The binder covers a surface of the chemotaxis protein CheW from Xanthomonadales that is built mostly of beta strands, with a little helix and loop, and that mixes hydrophobic and charged side chains. The binder is a 69-residue miniprotein. All structures and binding outcomes here are computed, and none has been checked by experiment.

Target sequence: MTGTAPDDRSTWLGFSLKGQRYAVSLAAVREVIRPGDITPVPGAPHDVLGIVNLRGQIVPVLDGRRRFGLEGQVDEQHADGQRVIVFDDAGSVVGMRIDLIGDMLQLDTSEVSPPPPGRAERRDDPVSGVVTRDDGFIALVDVPRLCRA

Starting binder: QVHRVRRWVVERNPDGELRVLLLEAAAQLVIPPADGRYTREFRFRGRLMEATFDVRDGDVVSVRYRRLQ

Co-folded model of the target and the binder:
Amino acid sequence: MTGTAPDDRSTWLGFSLKGQRYAVSLAAVREVIRPGDITPVPGAPHDVLGIVNLRGQIVPVLDGRRRFGLEGQVDEQHADGQRVIVFDDAGSVVGMRIDLIGDMLQLDTSEVSPPPPGRAERRDDPVSGVVTRDDGFIALVDVPRLCRA
Amino acid sequence: QVHRVRRWVVERNPDGELRVLLLEAAAQLVIPPADGRYTREFRFRGRLMEATFDVRDGDVVSVRYRRLQ
Repeated sequence: MTGTAPDDRSTWLGFSLKGQRYAVSLAAVREVIRPGDITPVPGAPHDVLGIVNLRGQIVPVLDGRRRFGLEGQVDEQHADGQRVIVFDDAGSVVGMRIDLIGDMLQLDTSEVSPPPPGRAERRDDPVSGVVTRDDGFIALVDVPRLCRA
Repeated sequence: QVHRVRRWVVERNPDGELRVLLLEAAAQLVIPPADGRYTREFRFRGRLMEATFDVRDGDVVSVRYRRLQ
């Protein structure tokens, strides 16, 4: 009896930055919040917006556009849609501001291609893979790598 | 017993409907934006569940769930 191999499918949360589509494993997502008042931190890296207080916990918040090397102001149509995805990676809690929350996706490991050449050479690049959809590509984001930067 | 959902995300689709993501259940459900109360079934850990949404002024103001038999 050759049963179907266990599905390697997992649920991912889609989001976008400057019109580019990304997804993170839902297992790494603690919550999604509206951007509140983010308190800047003097001396923080350029891709850190600051911190927020989440129910007494101080959580650093990354700027997703800067973290991924994308620049430009959020246009008016994205301002209301901006969110902070709060990740929990083995007890490390980090937020990232993104332009728009997309759909949840079911992904099979067989659908995943390696990231483009050149991109794979950057050690701090959080993109771990790419999947193809009818209307374009979705970059898969490795949360541990994202949180180490 | 009815339980309030603590973590949900609401986005508006281009057609005006509300897309509600229930993060704990990995479920995405669609409801109208008009004021009112709506129910949707979904599966969570193999069990049939019912979510109840209250919508006011185009926003989801509460989400609760219970197990169905």

Each step mutates the running best, initially the starting binder, and is compared with it. Mutated positions always belong to the binder.

Step 1 changes E to D at position 11, in the first strand. Binder E11 forms a salt bridge with target R83 and rests against target I101. True or false: the variant and the running best are predicted to bind about equally?

Result: False; the variant is predicted to bind far worse and is dropped. It cannot be placed reliably on the target. Aspartate keeps the charge but is one carbon shorter, so reach probably matters here.

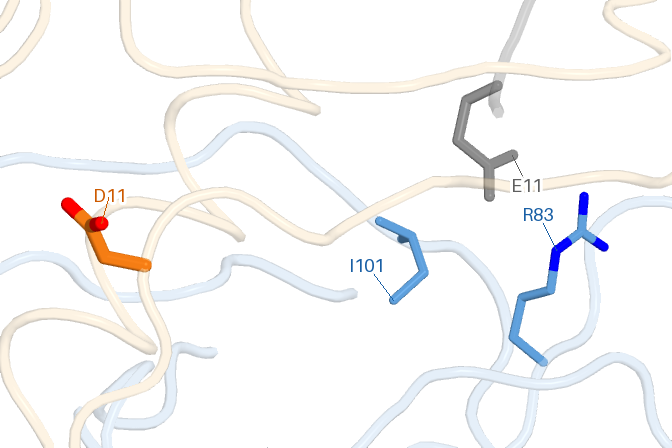
E to D at position 11, overlaid on the earlier pose near R83 and I101, with the old side chain gray, the new one orange and target residues blue. In every panel, a dashed line is a polar contact in that particular model; the text goes by what most predictions agree on, which may be fewer bonds.

Step 2 changes E to K at position 11 and L to V at position 22. Binder E11 pairs with target R83, while L22, in the second strand, only grazes target M104. Which direction does predicted binding move?

Result: Downward, so neither mutation is kept. No dependable binding arrangement emerges. Lysine would put a positive charge beside target R83, a plausible cause, though the valine may contribute.

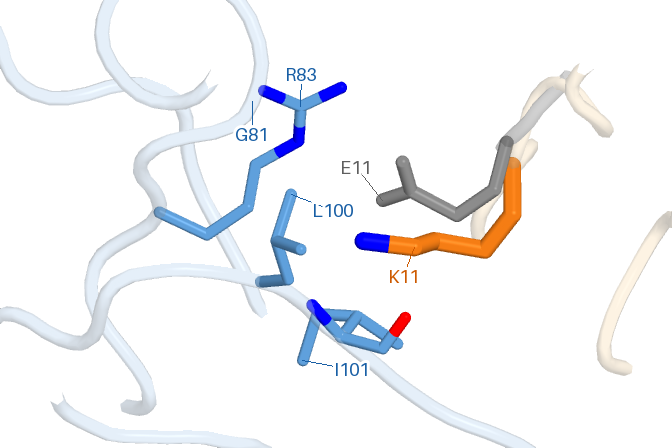
E to K at position 11, overlaid on the earlier pose near target G81, R83, L100 and I101.

Step 3 changes E to S at position 11, replacing the glutamate that meets target R83 and I101. If only variants with improved predicted binding are worth making, does this one qualify?

Result: It doesn't; predicted binding falls steeply, and the variant's placement is uncertain. Small, neutral serine probably supplies neither the charge for R83 nor the bulk to cover I101.

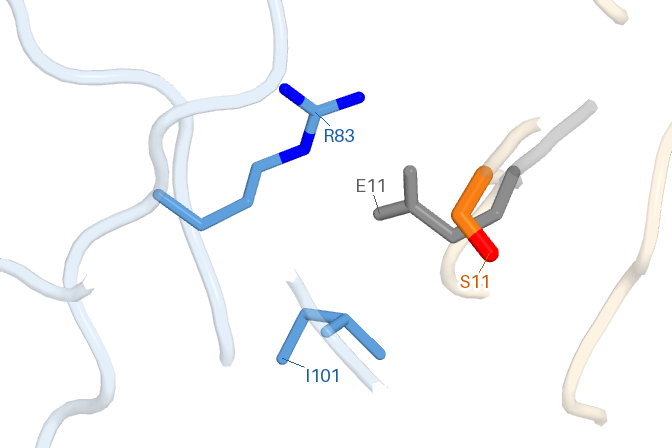
E to S at position 11, with target R83 and I101.

Step 4 changes M to S at position 49, in the fifth strand, where the methionine has no steady contact with the target. The claim is that predicted binding stays about the same. True or false?

Result: False; the variant is predicted to bind better and becomes the running best. Serine makes no steady contact either, so the contacts do not explain the gain.

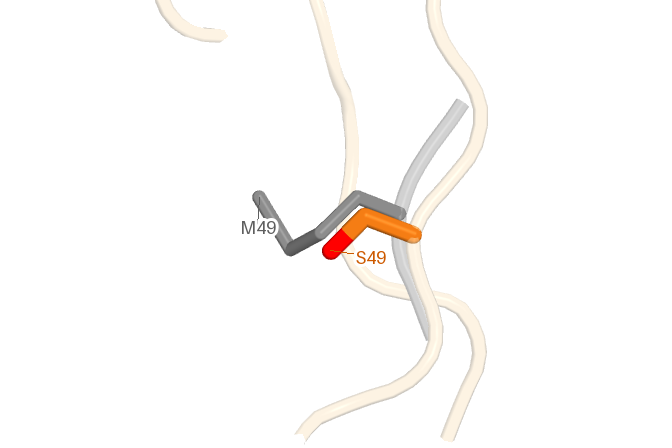
M to S at position 49, with no target residue close enough to draw.

Step 5 changes E to D at position 11 and Q to E at position 28. Binder E11 bridges to target R83. Q28, in the third strand, hydrogen-bonds to target D103 and the backbone of target M104. Which way does predicted binding go?

Result: Downward, and the pair is discarded. Binder D11 only brushes target R83 and I101, while E28 loses the glutamine's hydrogen bonds and sits near the like charge of D103. New hydrogen bonds from binder R7 and V10, and a salt bridge from binder D59 to target R34, apparently do not compensate. Either mutation could be responsible.

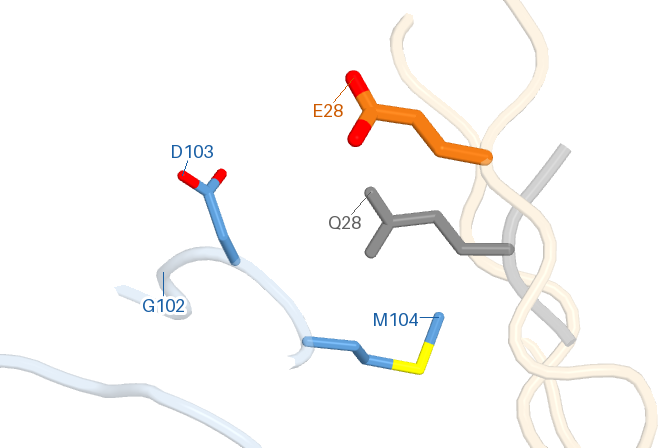
Q to E at position 28, with target G102, D103 and M104.

Step 6 changes V to F at position 9 and Q to E at position 28. Binder V9, in the first strand, nestles against target V32, and Q28 bonds to target D103 and M104. Does the variant earn a place on a shortlist of predicted improvements?

Result: It doesn't; predicted binding drops sharply, and no trustworthy complex is found. Phenylalanine may be too bulky beside V32, and glutamate may repel D103, but their effects cannot be separated.

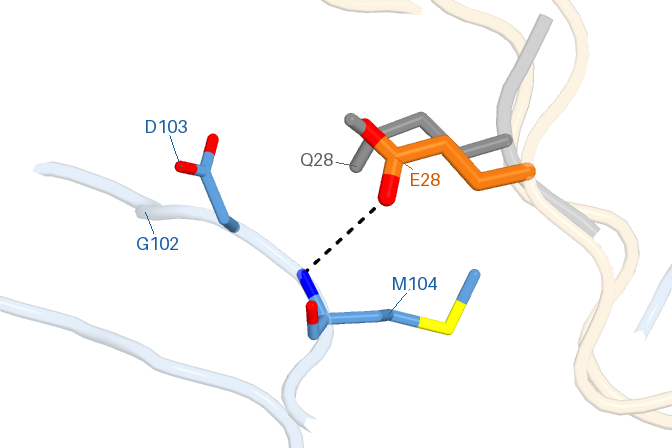
Q to E at position 28, beside target G102, D103 and M104.

Step 7 changes E to D at position 11 alone, now with S49 in place. The glutamate still meets target R83 and I101. True or false: this variant and the running best are about equal in predicted binding?

Result: False; it is predicted to bind worse and is set aside. The aspartate hardly reaches R83 or I101, and the binder shifts. Binder R7, V9 and V10 gain contacts, but L23 leaves target E31 and Q28 loses its hydrogen bonds. Shortening one side chain seems to disturb the fit elsewhere, and the loss in step 5 need not have come from E28.

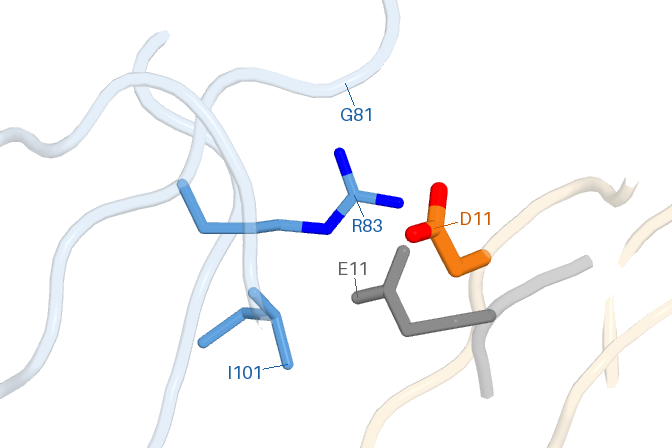
E to D at position 11, with target G81, R83 and I101.

Step 8 changes F to H at position 44, D to E at position 54 and Y to T at position 65. These lie in the fourth, fifth and sixth strands, and none steadily touches the target. In which direction does predicted binding move?

Result: Upward, and all three mutations are carried forward. The new residues also lack steady target contacts, leaving the gain unexplained. An effect on the binder's own fold is possible, but no single mutation can be credited.

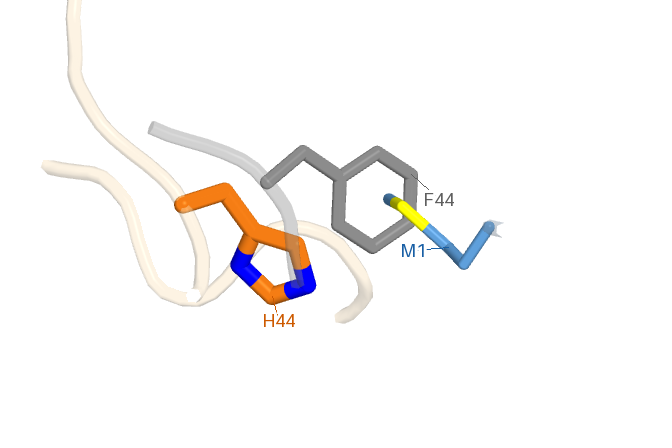
F to H at position 44, with the old binder overlaid on the new pose and target M1 drawn.

Step 9 changes E to D at position 24 and A to E at position 26. Binder E24 sits in a loop without steady target contact, and A26, in the third strand, touches target T11. With a budget only for predicted improvements, does this pair qualify?

Result: It qualifies; predicted binding rises, and this becomes the running best. Binder E26 hydrogen-bonds to target T11 and lies against both T11 and target L26, while binder D24 makes no steady contact. The binder shifts, its R7 gaining a hydrogen bond to the backbone of target V29 and its L23 leaving target E31. Glutamate's length and polar tip plausibly help, though that mutation is not tested alone.

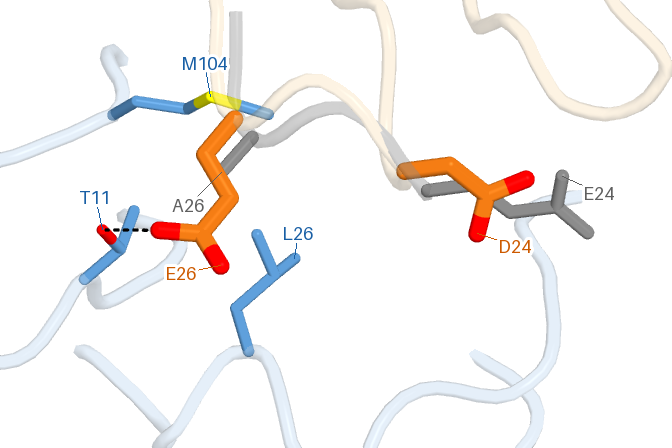
A to E at position 26 and E to D at position 24, with target T11, L26 and M104.

Step 10 changes E to H at position 11, exchanging the partner of target R83 and I101 for a ring. The claim is that predicted binding is about unchanged. True or false?

Result: False; the variant is predicted to bind far worse and is not kept. Histidine loses the glutamate's contacts and merely skims target L100. Together with aspartate and serine, this suggests that the site needs both negative charge and sufficient length.

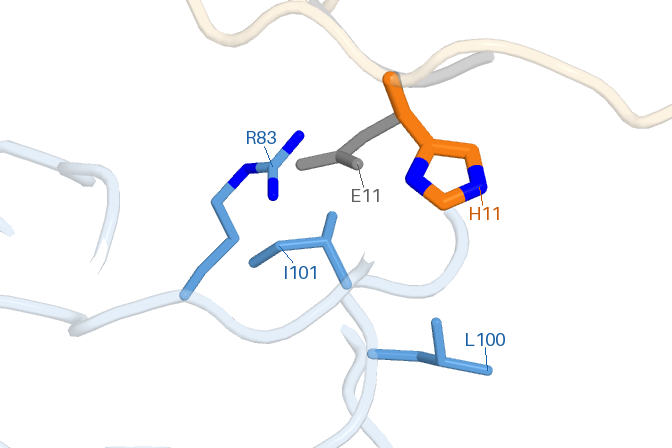
E to H at position 11, with target R83, L100 and I101.

Step 11 changes R to Q at position 19 and L to K at position 21, both in the second strand. Binder R19 forms a salt bridge with target D103 and hydrogen-bonds to the backbone of target I101 and G102. L21 leans on target M104. Where does predicted binding go?

Result: Steeply downward, so the running best stands. Q19 has no steady target contact, while K21 lies against I101 and M104. Binder V10 and L23 gain contacts, but E11, E26 and Q28 lose some, including Q28's hydrogen bond to D103. Losing the arginine's network is a likely cause, as is placing a charge against hydrophobic residues.

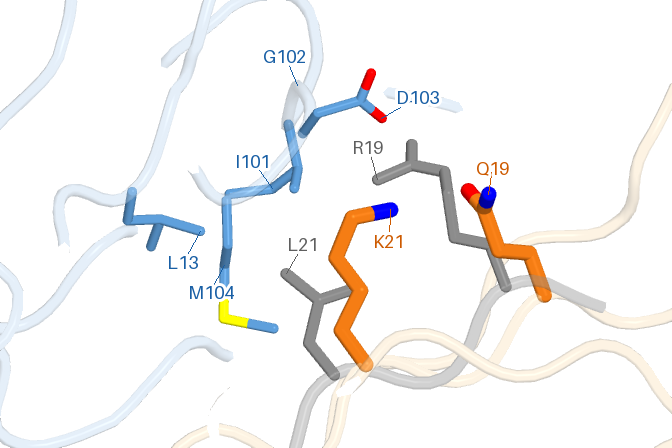
L to K at position 21 and R to Q at position 19, with target L13, I101, G102, D103 and M104.

Step 12 changes V to P at position 9 and E to T at position 26. Binder V9 contacts target V32, and E26 engages target T11 and L26. Does this variant count as a predicted improvement?

Result: It doesn't; predicted binding is much poorer, and the complex cannot be modelled with confidence. Proline lacks a backbone NH and may disrupt the first strand, while threonine may be too short to replace glutamate. Neither effect is isolated.

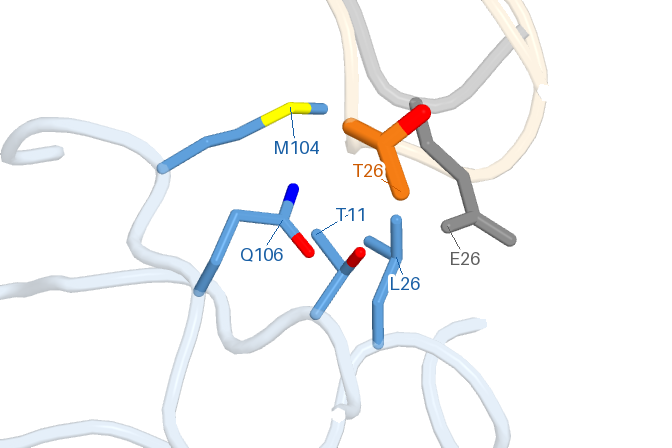
E to T at position 26, overlaid on the earlier pose near target T11, L26, M104 and Q106.

Step 13 changes L to M at position 22 and Q to R at position 28. Binder L22 lightly touches target M104. Q28 rests against target D103 and hydrogen-bonds to it and to the M104 backbone. True or false: predicted binding holds about level?

Result: False; it falls a long way, and both mutations are dropped. The variant finds no reliable position on the target. Arginine looks complementary to D103, but it may be too long, or repel binder R19, which already pairs with that aspartate. The methionine could also play a part.

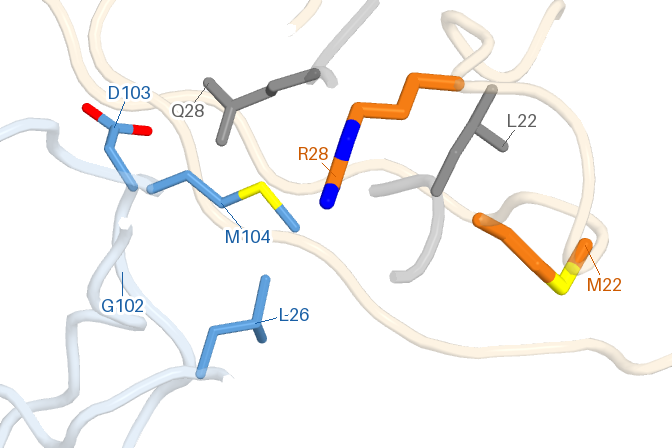
Q to R at position 28 and L to M at position 22, overlaid on the earlier pose near target L26, G102, D103 and M104.

Step 14 changes V to Q at position 9 and Q to N at position 28. The valine touches target V32, and the glutamine bonds to target D103 and the M104 backbone. Which direction does predicted binding take?

Result: Far downward, and the variant is discarded. Binder Q9 still touches V32. N28 lies against D103 and M104 and keeps the backbone bond, but loses the hydrogen bond to D103. The shorter amide may fall short, or polar glutamine may suit V32 poorly, even while touching it.

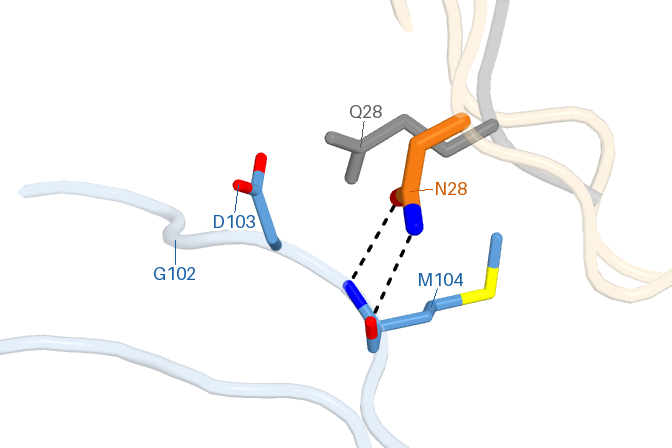
Q to N at position 28, with target G102, D103 and M104.

Step 15 changes R to H at position 7 and L to G at position 22. Binder R7, in a loop, hydrogen-bonds to the backbone of target V29 and R30, while L22 just reaches target M104. If a predicted gain is required, does the variant pass?

Result: It doesn't; predicted binding declines greatly, with no convincing placement of the binder. Histidine probably cannot match arginine's reach, and glycine may loosen the second strand. Either could account for the loss.

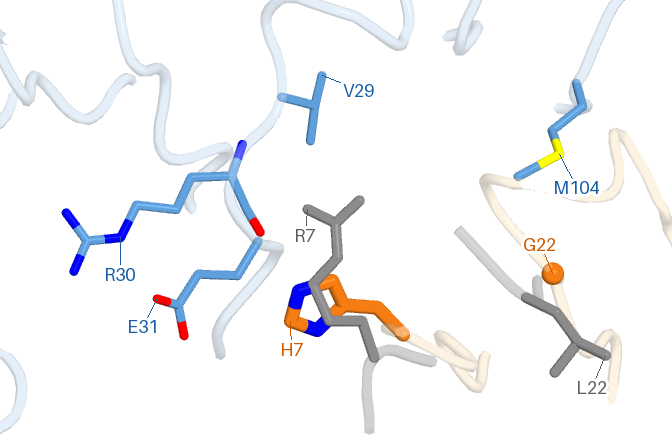
R to H at position 7 and L to G at position 22, overlaid on the earlier pose near target V29, R30, E31 and M104.

Step 16 changes L to I at position 21, where the leucine sits against target M104. The claim is that the variant and the running best are predicted to bind about equally. True or false?

Result: True, about equally, so the running best keeps leucine. The isoleucine makes only light contact with target L13, I101, G102 and M104. Binder L23 now meets target L26 and V29, and Q28 leans on M104 instead of D103. The site seems to tolerate another hydrophobic side chain of the same size.

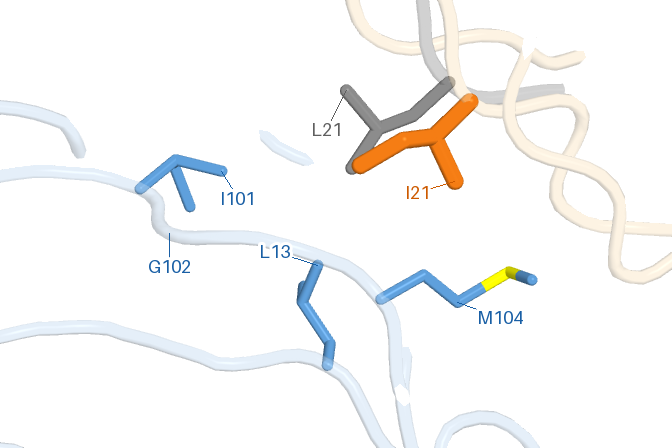
L to I at position 21, with target L13, I101, G102 and M104.

Step 17 changes E to D at position 11 and E to R at position 26. Binder E11 meets target R83 and I101, and E26 meets target T11 and L26. Which way does predicted binding move?

Result: Downward, and neither mutation is kept. Binder D11 again scarcely reaches its partners. V10 gains a backbone hydrogen bond to R83, but Q28 loses its bond to the target M104 backbone and its close fit against D103. Binder R26 preserves the glutamate's contacts despite the opposite charge. The aspartate, unfavorable alone, is the likelier cause, though arginine is not shown to be harmless.

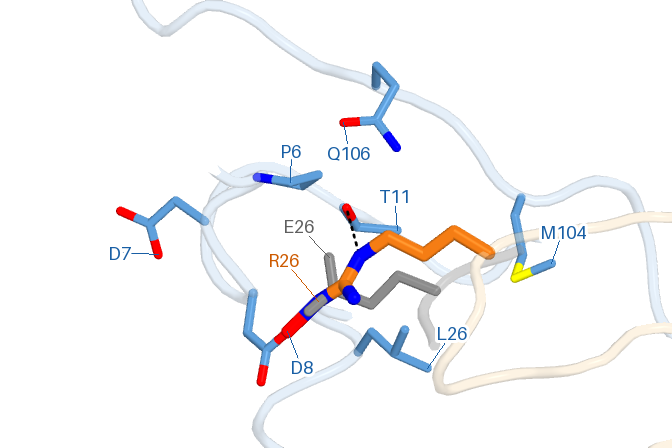
E to R at position 26, with target P6, D7, D8, T11, L26, M104 and Q106.

The best design overall comes from step 9. It carries D24, E26, H44, S49, E54 and T65, and its predicted binding is far better than the starting binder's, with a confidently modelled interface.

Final binder: QVHRVRRWVVERNPDGELRVLLLDAEAQLVIPPADGRYTREFRHRGRLSEATFEVRDGDVVSVRTRRLQ

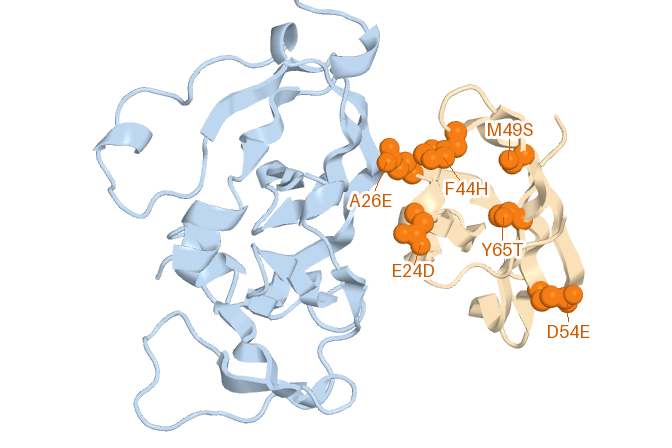
The final complex, with the target pale blue, the binder pale orange and side chains that differ from the start as orange spheres.

Against this target, the predictions most clearly favor glutamate at binder position 11, long enough to pair with target R83 while covering I101. They also favor a medium-sized hydrophobic residue, leucine or isoleucine, at position 21 beside target M104.

The other interface preferences rest on combined mutations and are less certain. They are arginine at 19 and neutral glutamine at 28 for target D103 and the neighboring backbone, valine at 9 against target V32, and arginine at 7 for the backbone of target V29 and R30. At position 26, a long polar side chain reaches target T11 and L26, with glutamate in the best design. Positions without steady target contact also deserve attention, since serine at 49 and the combined mutations at 44, 54 and 65 improve predicted binding.

The predictions argue against shortening, neutralizing or reversing the charge at position 11. More tentatively, they disfavor a charge at 21, a charged or shorter residue at 28, a bulky, polar or proline residue at 9, and replacing the arginines at 7 and 19 or the leucine at 22.